# Fitting a nanobody to a DUF5678 domain

A tryptophan on a beta strand marks this site on a DUF5678 domain-containing protein. Around it lie helices, loops and a strand carrying both greasy and acidic side chains.

The target: MVLQTKTLEERINEDFLWLSKNTPKLQESFQERWVAVVDKKVVGVGDDAKQAYNKAKETCPDKEPLLDFIPKKELLVLIL

The starting nanobody: QVQLVESGGGLVRPGGSLRLSCAASGSISSIDFIGWYRQAPGKQRELVARIFSWGETSYADSVKGRFTISRDNAKNAVYLQMNSLKPEDTAVYYCNAFNGGGTRANYWGQGTQVTVSS

Predicted structure:
Amino acid sequence: MVLQTKTLEERINEDFLWLSKNTPKLQESFQERWVAVVDKKVVGVGDDAKQAYNKAKETCPDKEPLLDFIPKKELLVLIL
Amino acid sequence: QVQLVESGGGLVRPGGSLRLSCAASGSISSIDFIGWYRQAPGKQRELVARIFSWGETSYADSVKGRFTISRDNAKNAVYLQMNSLKPEDTAVYYCNAFNGGGTRANYWGQGTQVTVSS
Repeated sequence: MVLQTKTLEERINEDFLWLSKNTPKLQESFQERWVAVVDKKVVGVGDDAKQAYNKAKETCPDKEPLLDFIPKKELLVLIL
Repeated sequence: QVQLVESGGGLVRPGGSLRLSCAASGSISSIDFIGWYRQAPGKQRELVARIFSWGETSYADSVKGRFTISRDNAKNAVYLQMNSLKPEDTAVYYCNAFNGGGTRANYWGQGTQVTVSS
């Protein structure tokens, strides 16, 4: 059996799905911050995309992270 | 709002070169990263190359050393130089731009066909 390695696209798709399912939880810790995700883990956080990316490369130098901005948890507009 | 238009695709023989262009209709100075994806028939779309707003680039392993992404802010465009093309590079190539800032937005072009065949 040939060892199967995941392509970059496969890893990005898996991490995107993981991120989508876990956005509410991630908002509790990281709202309004950039995150870098590798293998279903947040491995970098920053106030801008570069900071998050650089943090991820410190931890996982051989892998390309999924970068995303974690939006503020949506608050209903208060009707006054 | 940013609209992306790809161009430069075509038919080329193995070992040949093509240069793809991605022209933006809005300012790309606020875009956090721009990249190229490709999708071959019957396969999932895959990331090929990205260029970040700070100038760093990243590439899929299958294209490293053959493909080069670059950005020209004056022309509001991103390019993919593809050298040493192989039949497995045959795909529709899509330009993608992501802005995470205050309005978190993800933009896609309509794609350009690249065919590498004898």

Every structure here, and every verdict on binding, comes from computation rather than measurement. Residues are numbered sequentially along each chain, not by an antibody scheme. Swaps always refer to the binder, and each mutant is compared with the parent sequence, the best design so far.

## CDR2 and its neighbours

Is W54F + S58T a stronger binder? Both positions are in CDR2, with no known contacts because the starting nanobody cannot be placed reliably on the target.

Result: No, it is predicted to be weaker. It doesn't settle into a clear position either, so contacts offer no explanation.

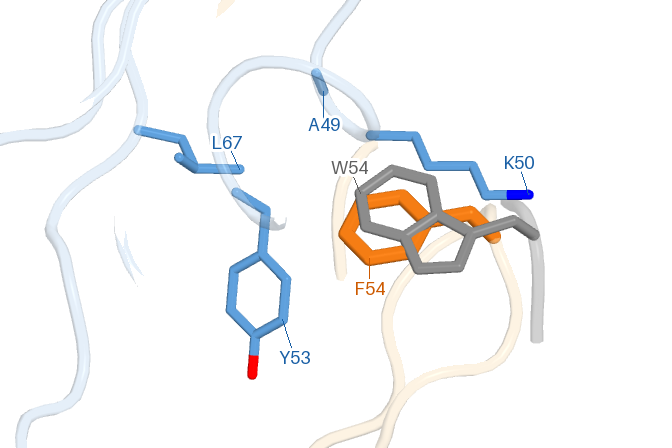
W54F near target A49, K50, Y53 and L67, with the old side chain gray, the new one orange and target residues blue. These views use one predicted model apiece and draw its polar contacts as dashes; the text counts only contacts that most of the models share.

Does I34M + W54F strengthen binding? The binder's I34, in CDR1, has no established partner either.

Result: No, predicted binding gets weaker, and the placement stays uncertain. Both mutants so far share W54F, which casts suspicion on the smaller ring without isolating it.

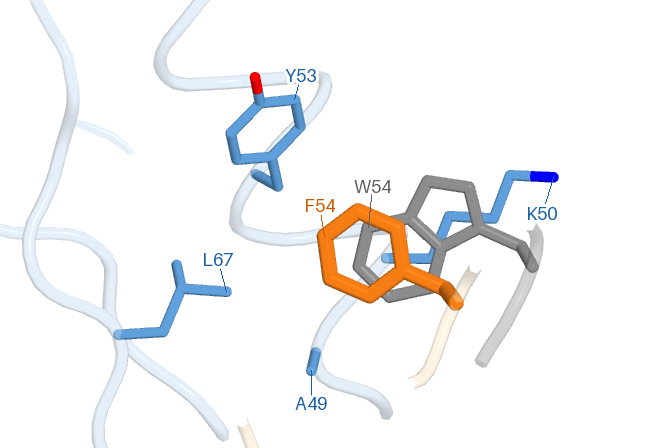
W54F beside target A49, K50, Y53 and L67.

Would S58T + N106D improve our hit? This pairs CDR2's S58 with CDR3's N106, both still without defined contacts.

Result: Yes, a large predicted improvement, and the new parent sequence. A clear binding mode appears, in which T58 hydrogen-bonds to target E64 and rests against it. Threonine keeps serine's hydroxyl and adds a methyl, which may suit that glutamate. D106 makes no lasting contact, but S58T failed alongside W54F, so neither swap can claim the gain alone.

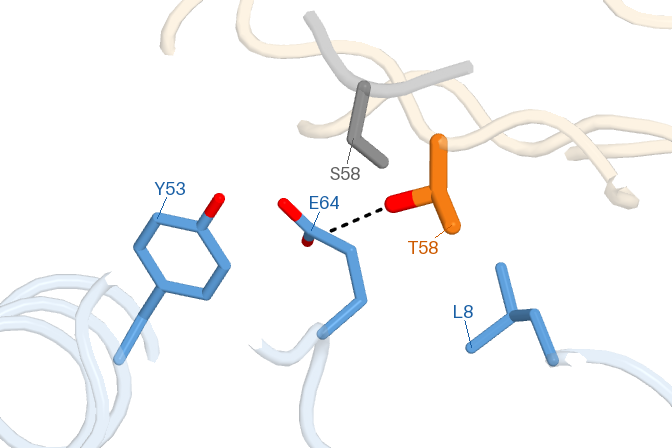
S58T with target L8, Y53 and E64.

## CDR3 and the aromatic patch

Will G102P + A105G improve, impair or maintain binding? Neither CDR3 residue is in steady contact with the target.

Result: It likely impairs binding, by a lot. The new residues make no steady contact either, but the binder's R104 stops leaning on target F69. Proline stiffens a backbone and glycine loosens it, so the loop may have shifted.

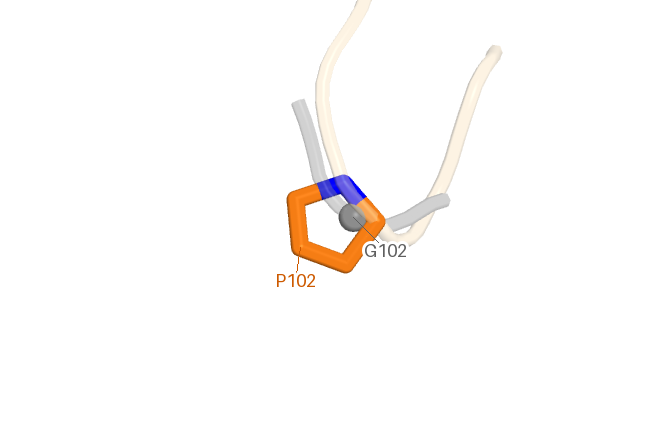
G102P, with no target residue close enough to draw.

Is E56Q + F98N a stronger binder? E56 in CDR2 lies against target Y53, and F98 in CDR3 against target W34 and F69.

Result: No, it is predicted to be far weaker, with no dependable placement. A small polar asparagine is probably a poor partner for two aromatic rings, though losing E56's charge may also matter.

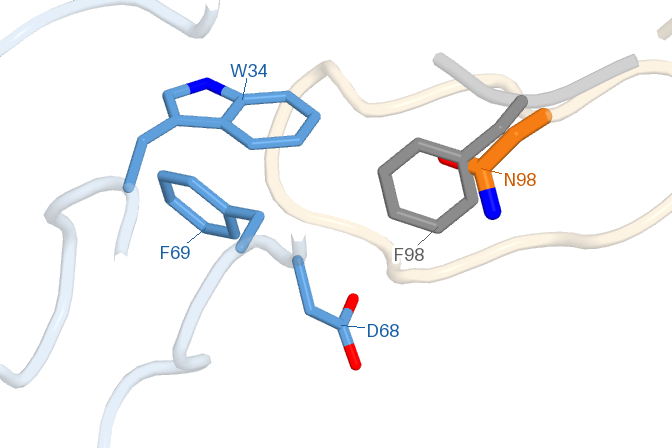
F98N with target W34, D68 and F69.

Does D32W + W54Q strengthen binding? D32 in CDR1 touches target W34, while W54 covers A49, K50 and Y53 on a target helix.

Result: No, predicted binding gets much weaker and the docking becomes uncertain. Glutamine cannot match tryptophan's broad surface, and a tryptophan at 32 may be too bulky.

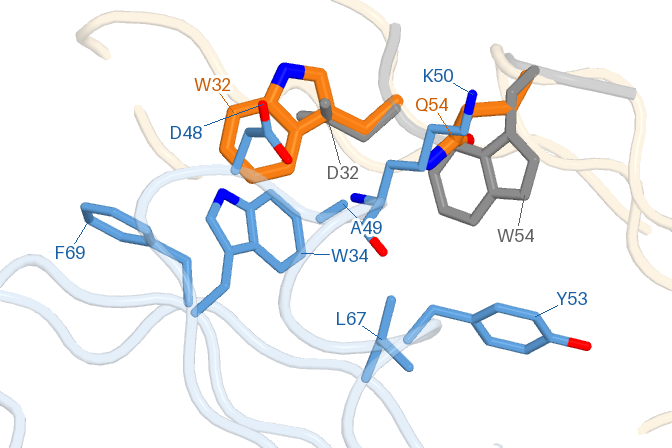
D32W + W54Q laid onto the parent's pose, with target W34, A49, K50, Y53 and F69 among the residues drawn.

Would D32E + G100L improve our hit? D32 sits against target W34, and G100 in CDR3 just grazes W34 and F69.

Result: No, a large predicted setback, with no reliable fit. Both side chains grow, so crowding is plausible, and the loop may need glycine's flexibility.

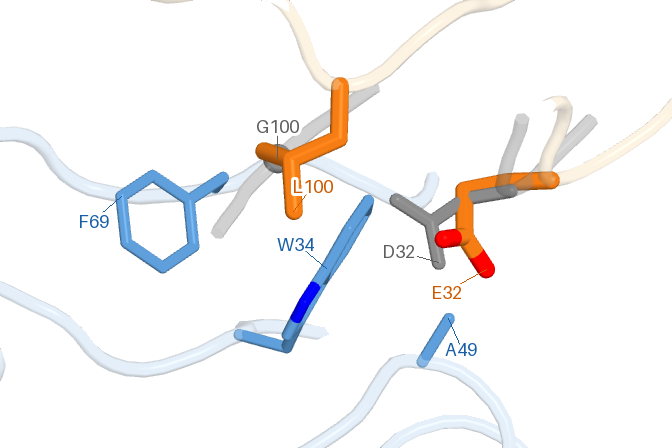
D32E + G100L with target W34, A49 and F69.

## The strand and the loops that flank it

Will R50Q + R104L improve, impair or maintain binding? R50 in CDR2 hydrogen-bonds to the backbone of target P65. R104 forms a salt bridge with target D68, hydrogen-bonds to F69's backbone and lies against F69 and P71.

Result: It likely impairs binding severely, and the complex is no longer well defined. Two positive charges vanish from an acidic neighbourhood, and leucine's side chain cannot hydrogen-bond at all.

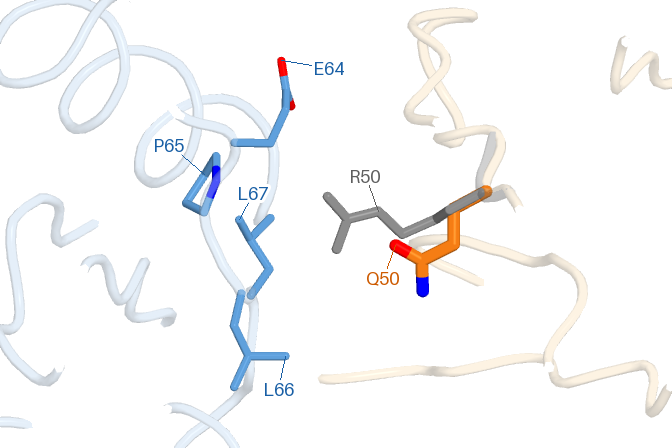
R50Q laid onto the parent's pose, with target E64, P65, L66 and L67.

Is Y59L + G102P a stronger binder? Y59 in CDR2 only brushes target L8, and G102 has no steady partner.

Result: Yes, it is predicted to be stronger, and it becomes the parent sequence. L59 still brushes L8, and P102 now grazes target F69. Such light contacts explain little, but the proline that accompanied an earlier loss is evidently acceptable here.

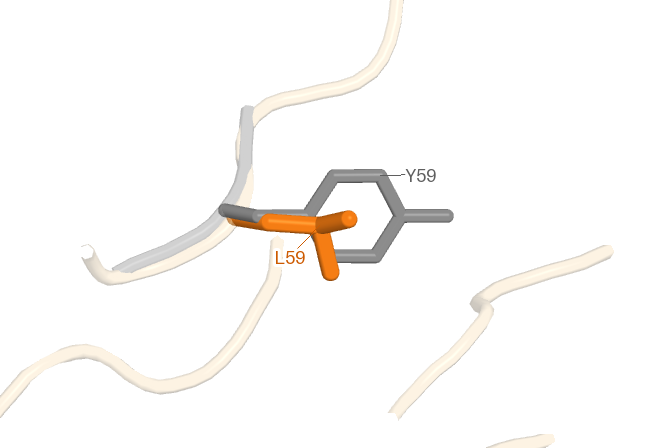
Y59L, with no target residue close enough to draw.

Does F52G + R104W strengthen binding? F52 in CDR2 rests on target Y53, while R104 holds target D68 and F69.

Result: No, predicted binding gets far weaker, with no trustworthy placement. Glycine removes a ring from the helix face, and tryptophan cannot form the salt bridge. Either could be responsible.

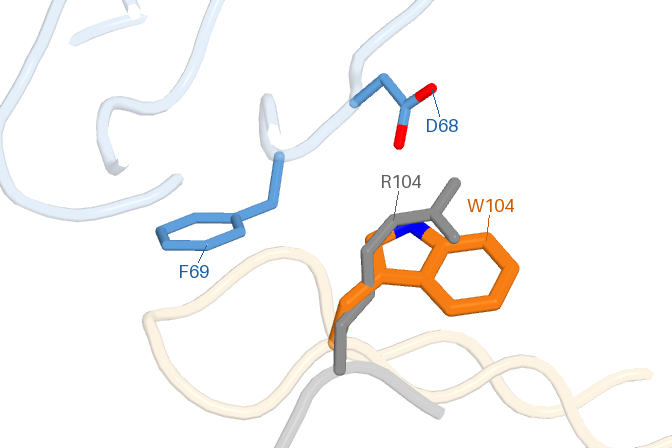
R104W laid onto the parent's pose, with target D68 and F69.

Would F52L + G101R improve our hit? F52 touches target Y53, and G101 in CDR3 skims target F69.

Result: No, the predicted change is lateral, so the parent sequence stays. L52 meets target Y53 and L67, suggesting that a non-aromatic hydrophobic residue can serve. R101 lies along F69 and hydrogen-bonds to the backbones of target E32 and D47, but the binder's E56 loses its hydrogen bond to Y53. Gains and losses may cancel.

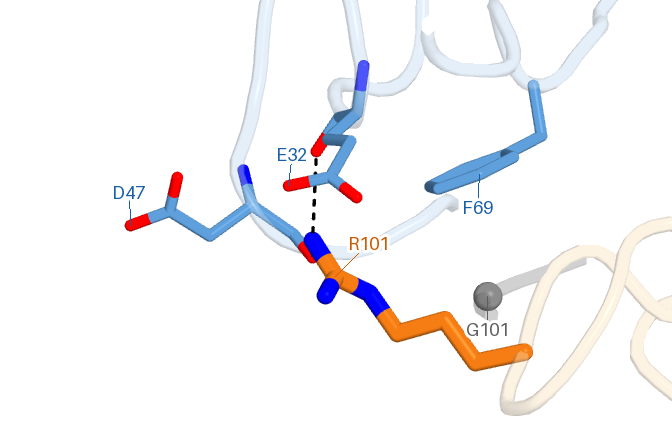
G101R with target E32, D47 and F69.

## Around target E64

Will D32E + T58I improve, impair or maintain binding? D32 touches target W34 and A49, and T58 hydrogen-bonds to target E64.

Result: It likely impairs binding. The binder's E32 keeps the same partners, while I58 touches L8 and E64 without a hydrogen bond. Binder L47 gains contact with target I12, and F52 and W54 with L67. However, R50 loses both a salt bridge to E64 and its bond to P65. The extra greasy contact apparently doesn't repay the lost polar links.

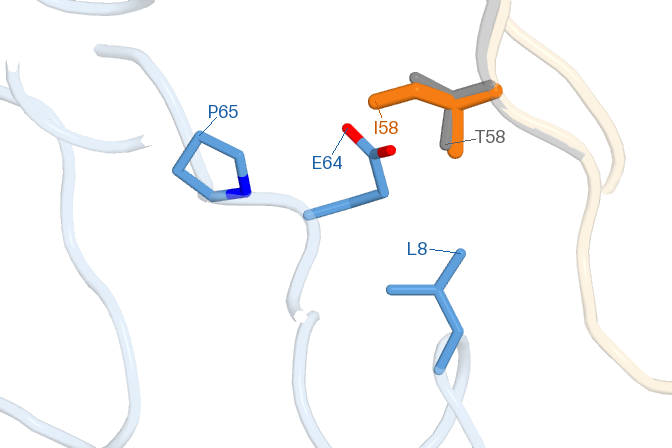
T58I with target L8, E64 and P65.

Is W54Y + T58Q a stronger binder? W54 spans target A49, K50 and Y53, and T58 is bonded to E64.

Result: No, it is predicted to be much weaker, and its position becomes unclear. Tyrosine may cover too little helix, and glutamine, though polar, may be too long to stand in for threonine.

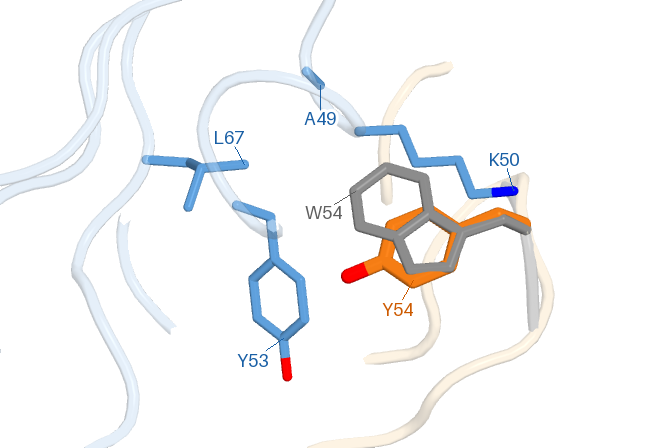
W54Y laid onto the parent's pose, with target A49, K50, Y53 and L67.

Does T58Y + G101Y strengthen binding? T58 engages target E64, and G101 lightly touches target F69.

Result: No, predicted binding gets far weaker. Y58 meets L8 and E64 without the hydrogen bond, Y101 meets F69, and binder F33 reaches target L67. Meanwhile E56 loses its bond to target Y53, and framework A60 and D61 lose their packing against target E9 and T7. The added bulk may tilt the nanobody.

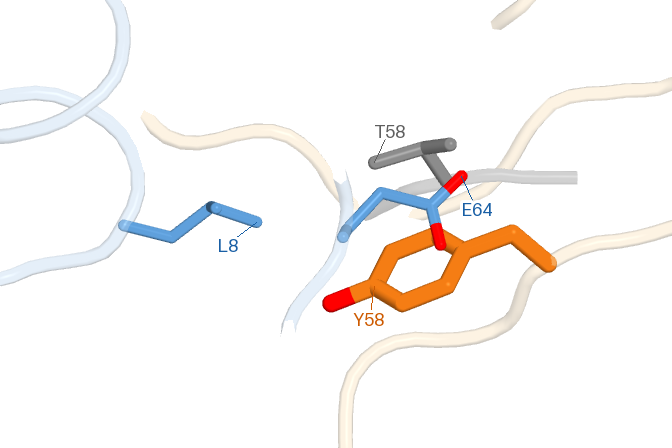
T58Y with target L8 and E64.

## Along the CDR3 loop

Would N99R + A105G improve our hit? Neither residue has a steady partner on the target.

Result: Yes, a predicted improvement, and this becomes the parent sequence. Neither new residue makes lasting contact, and E56 loses its hydrogen bond to target Y53, so contacts don't explain the gain. Loop shape or added positive charge might. P102 and G105, costly together earlier, now coexist in a better design.

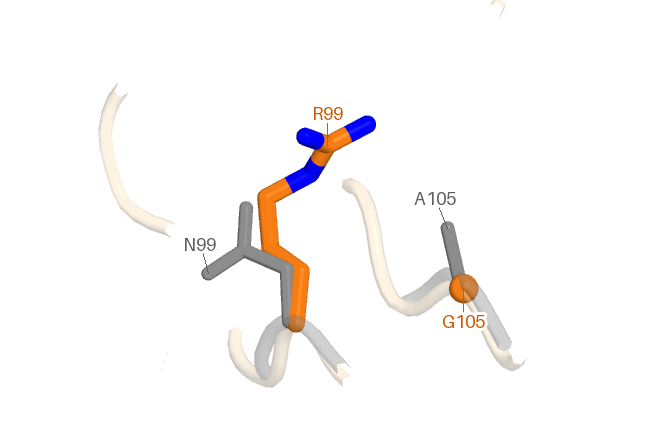
N99R + A105G, with no target residue close enough to draw.

Will G101W + R104I improve, impair or maintain binding? G101 skims target F69, while R104 pairs with target D68 and bonds to F69's backbone.

Result: It likely impairs binding badly, leaving no reliable placement. Isoleucine can make neither of arginine's polar links, and tryptophan may crowd the loop.

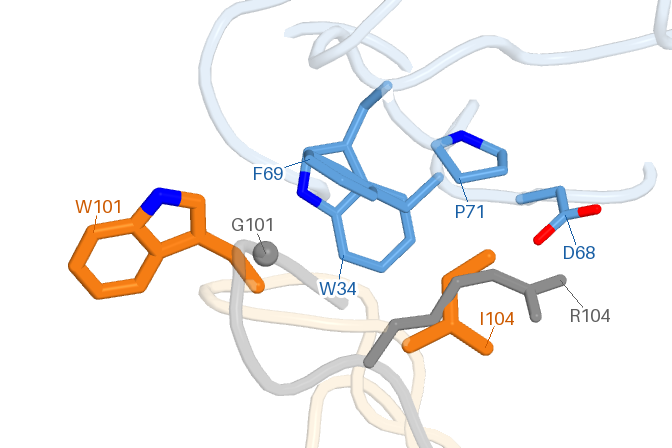
G101W + R104I laid onto the parent's pose, with target W34, D68, F69 and P71.

## What the target wants

The best design carries S58T + Y59L + N99R + G102P + A105G + N106D. It has a confidently modelled interface and is predicted to bind far better than the start.

Its sequence: QVQLVESGGGLVRPGGSLRLSCAASGSISSIDFIGWYRQAPGKQRELVARIFSWGETTLADSVKGRFTISRDNAKNAVYLQMNSLKPEDTAVYYCNAFRGGPTRGDYWGQGTQVTVSS

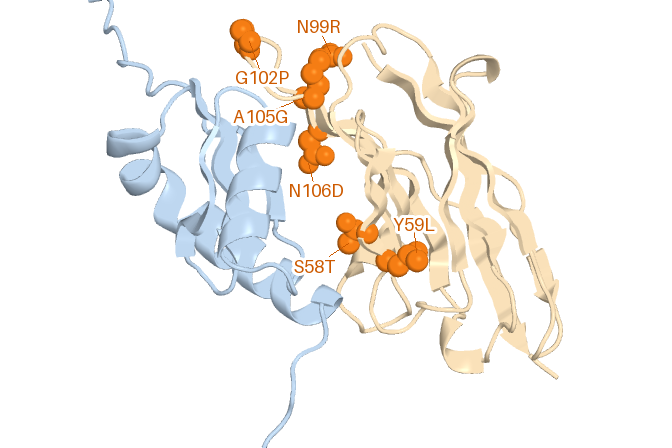
The final complex, with the target pale blue, the binder pale orange and side chains that differ from the start as orange spheres.

The predictions favor hydrophobic cover for the target's aromatic residues. Binder F98 meets W34 and F69, with D32 and F33 also against W34. W54 covers the helix at A49, K50 and Y53, helped by F52, where leucine also appears workable.

For the target's acidic residues, they favor arginine at binder 50 and 104, pairing with E64 and D68 while bonding to nearby backbone, and a compact hydroxyl-bearing threonine at 58. The framework contributes too: R45, E46 and A60 through S62 meet the target's T7, L8, E9 and N13.

The changes to avoid are replacing R104, shrinking W54, enlarging T58 or D32, and putting big aromatics at 101, all of which came with predicted losses. Swaps were always made in pairs, so individual blame remains an inference. Positions with little direct contact are still worth varying, though their effects seem to depend on the surrounding sequence.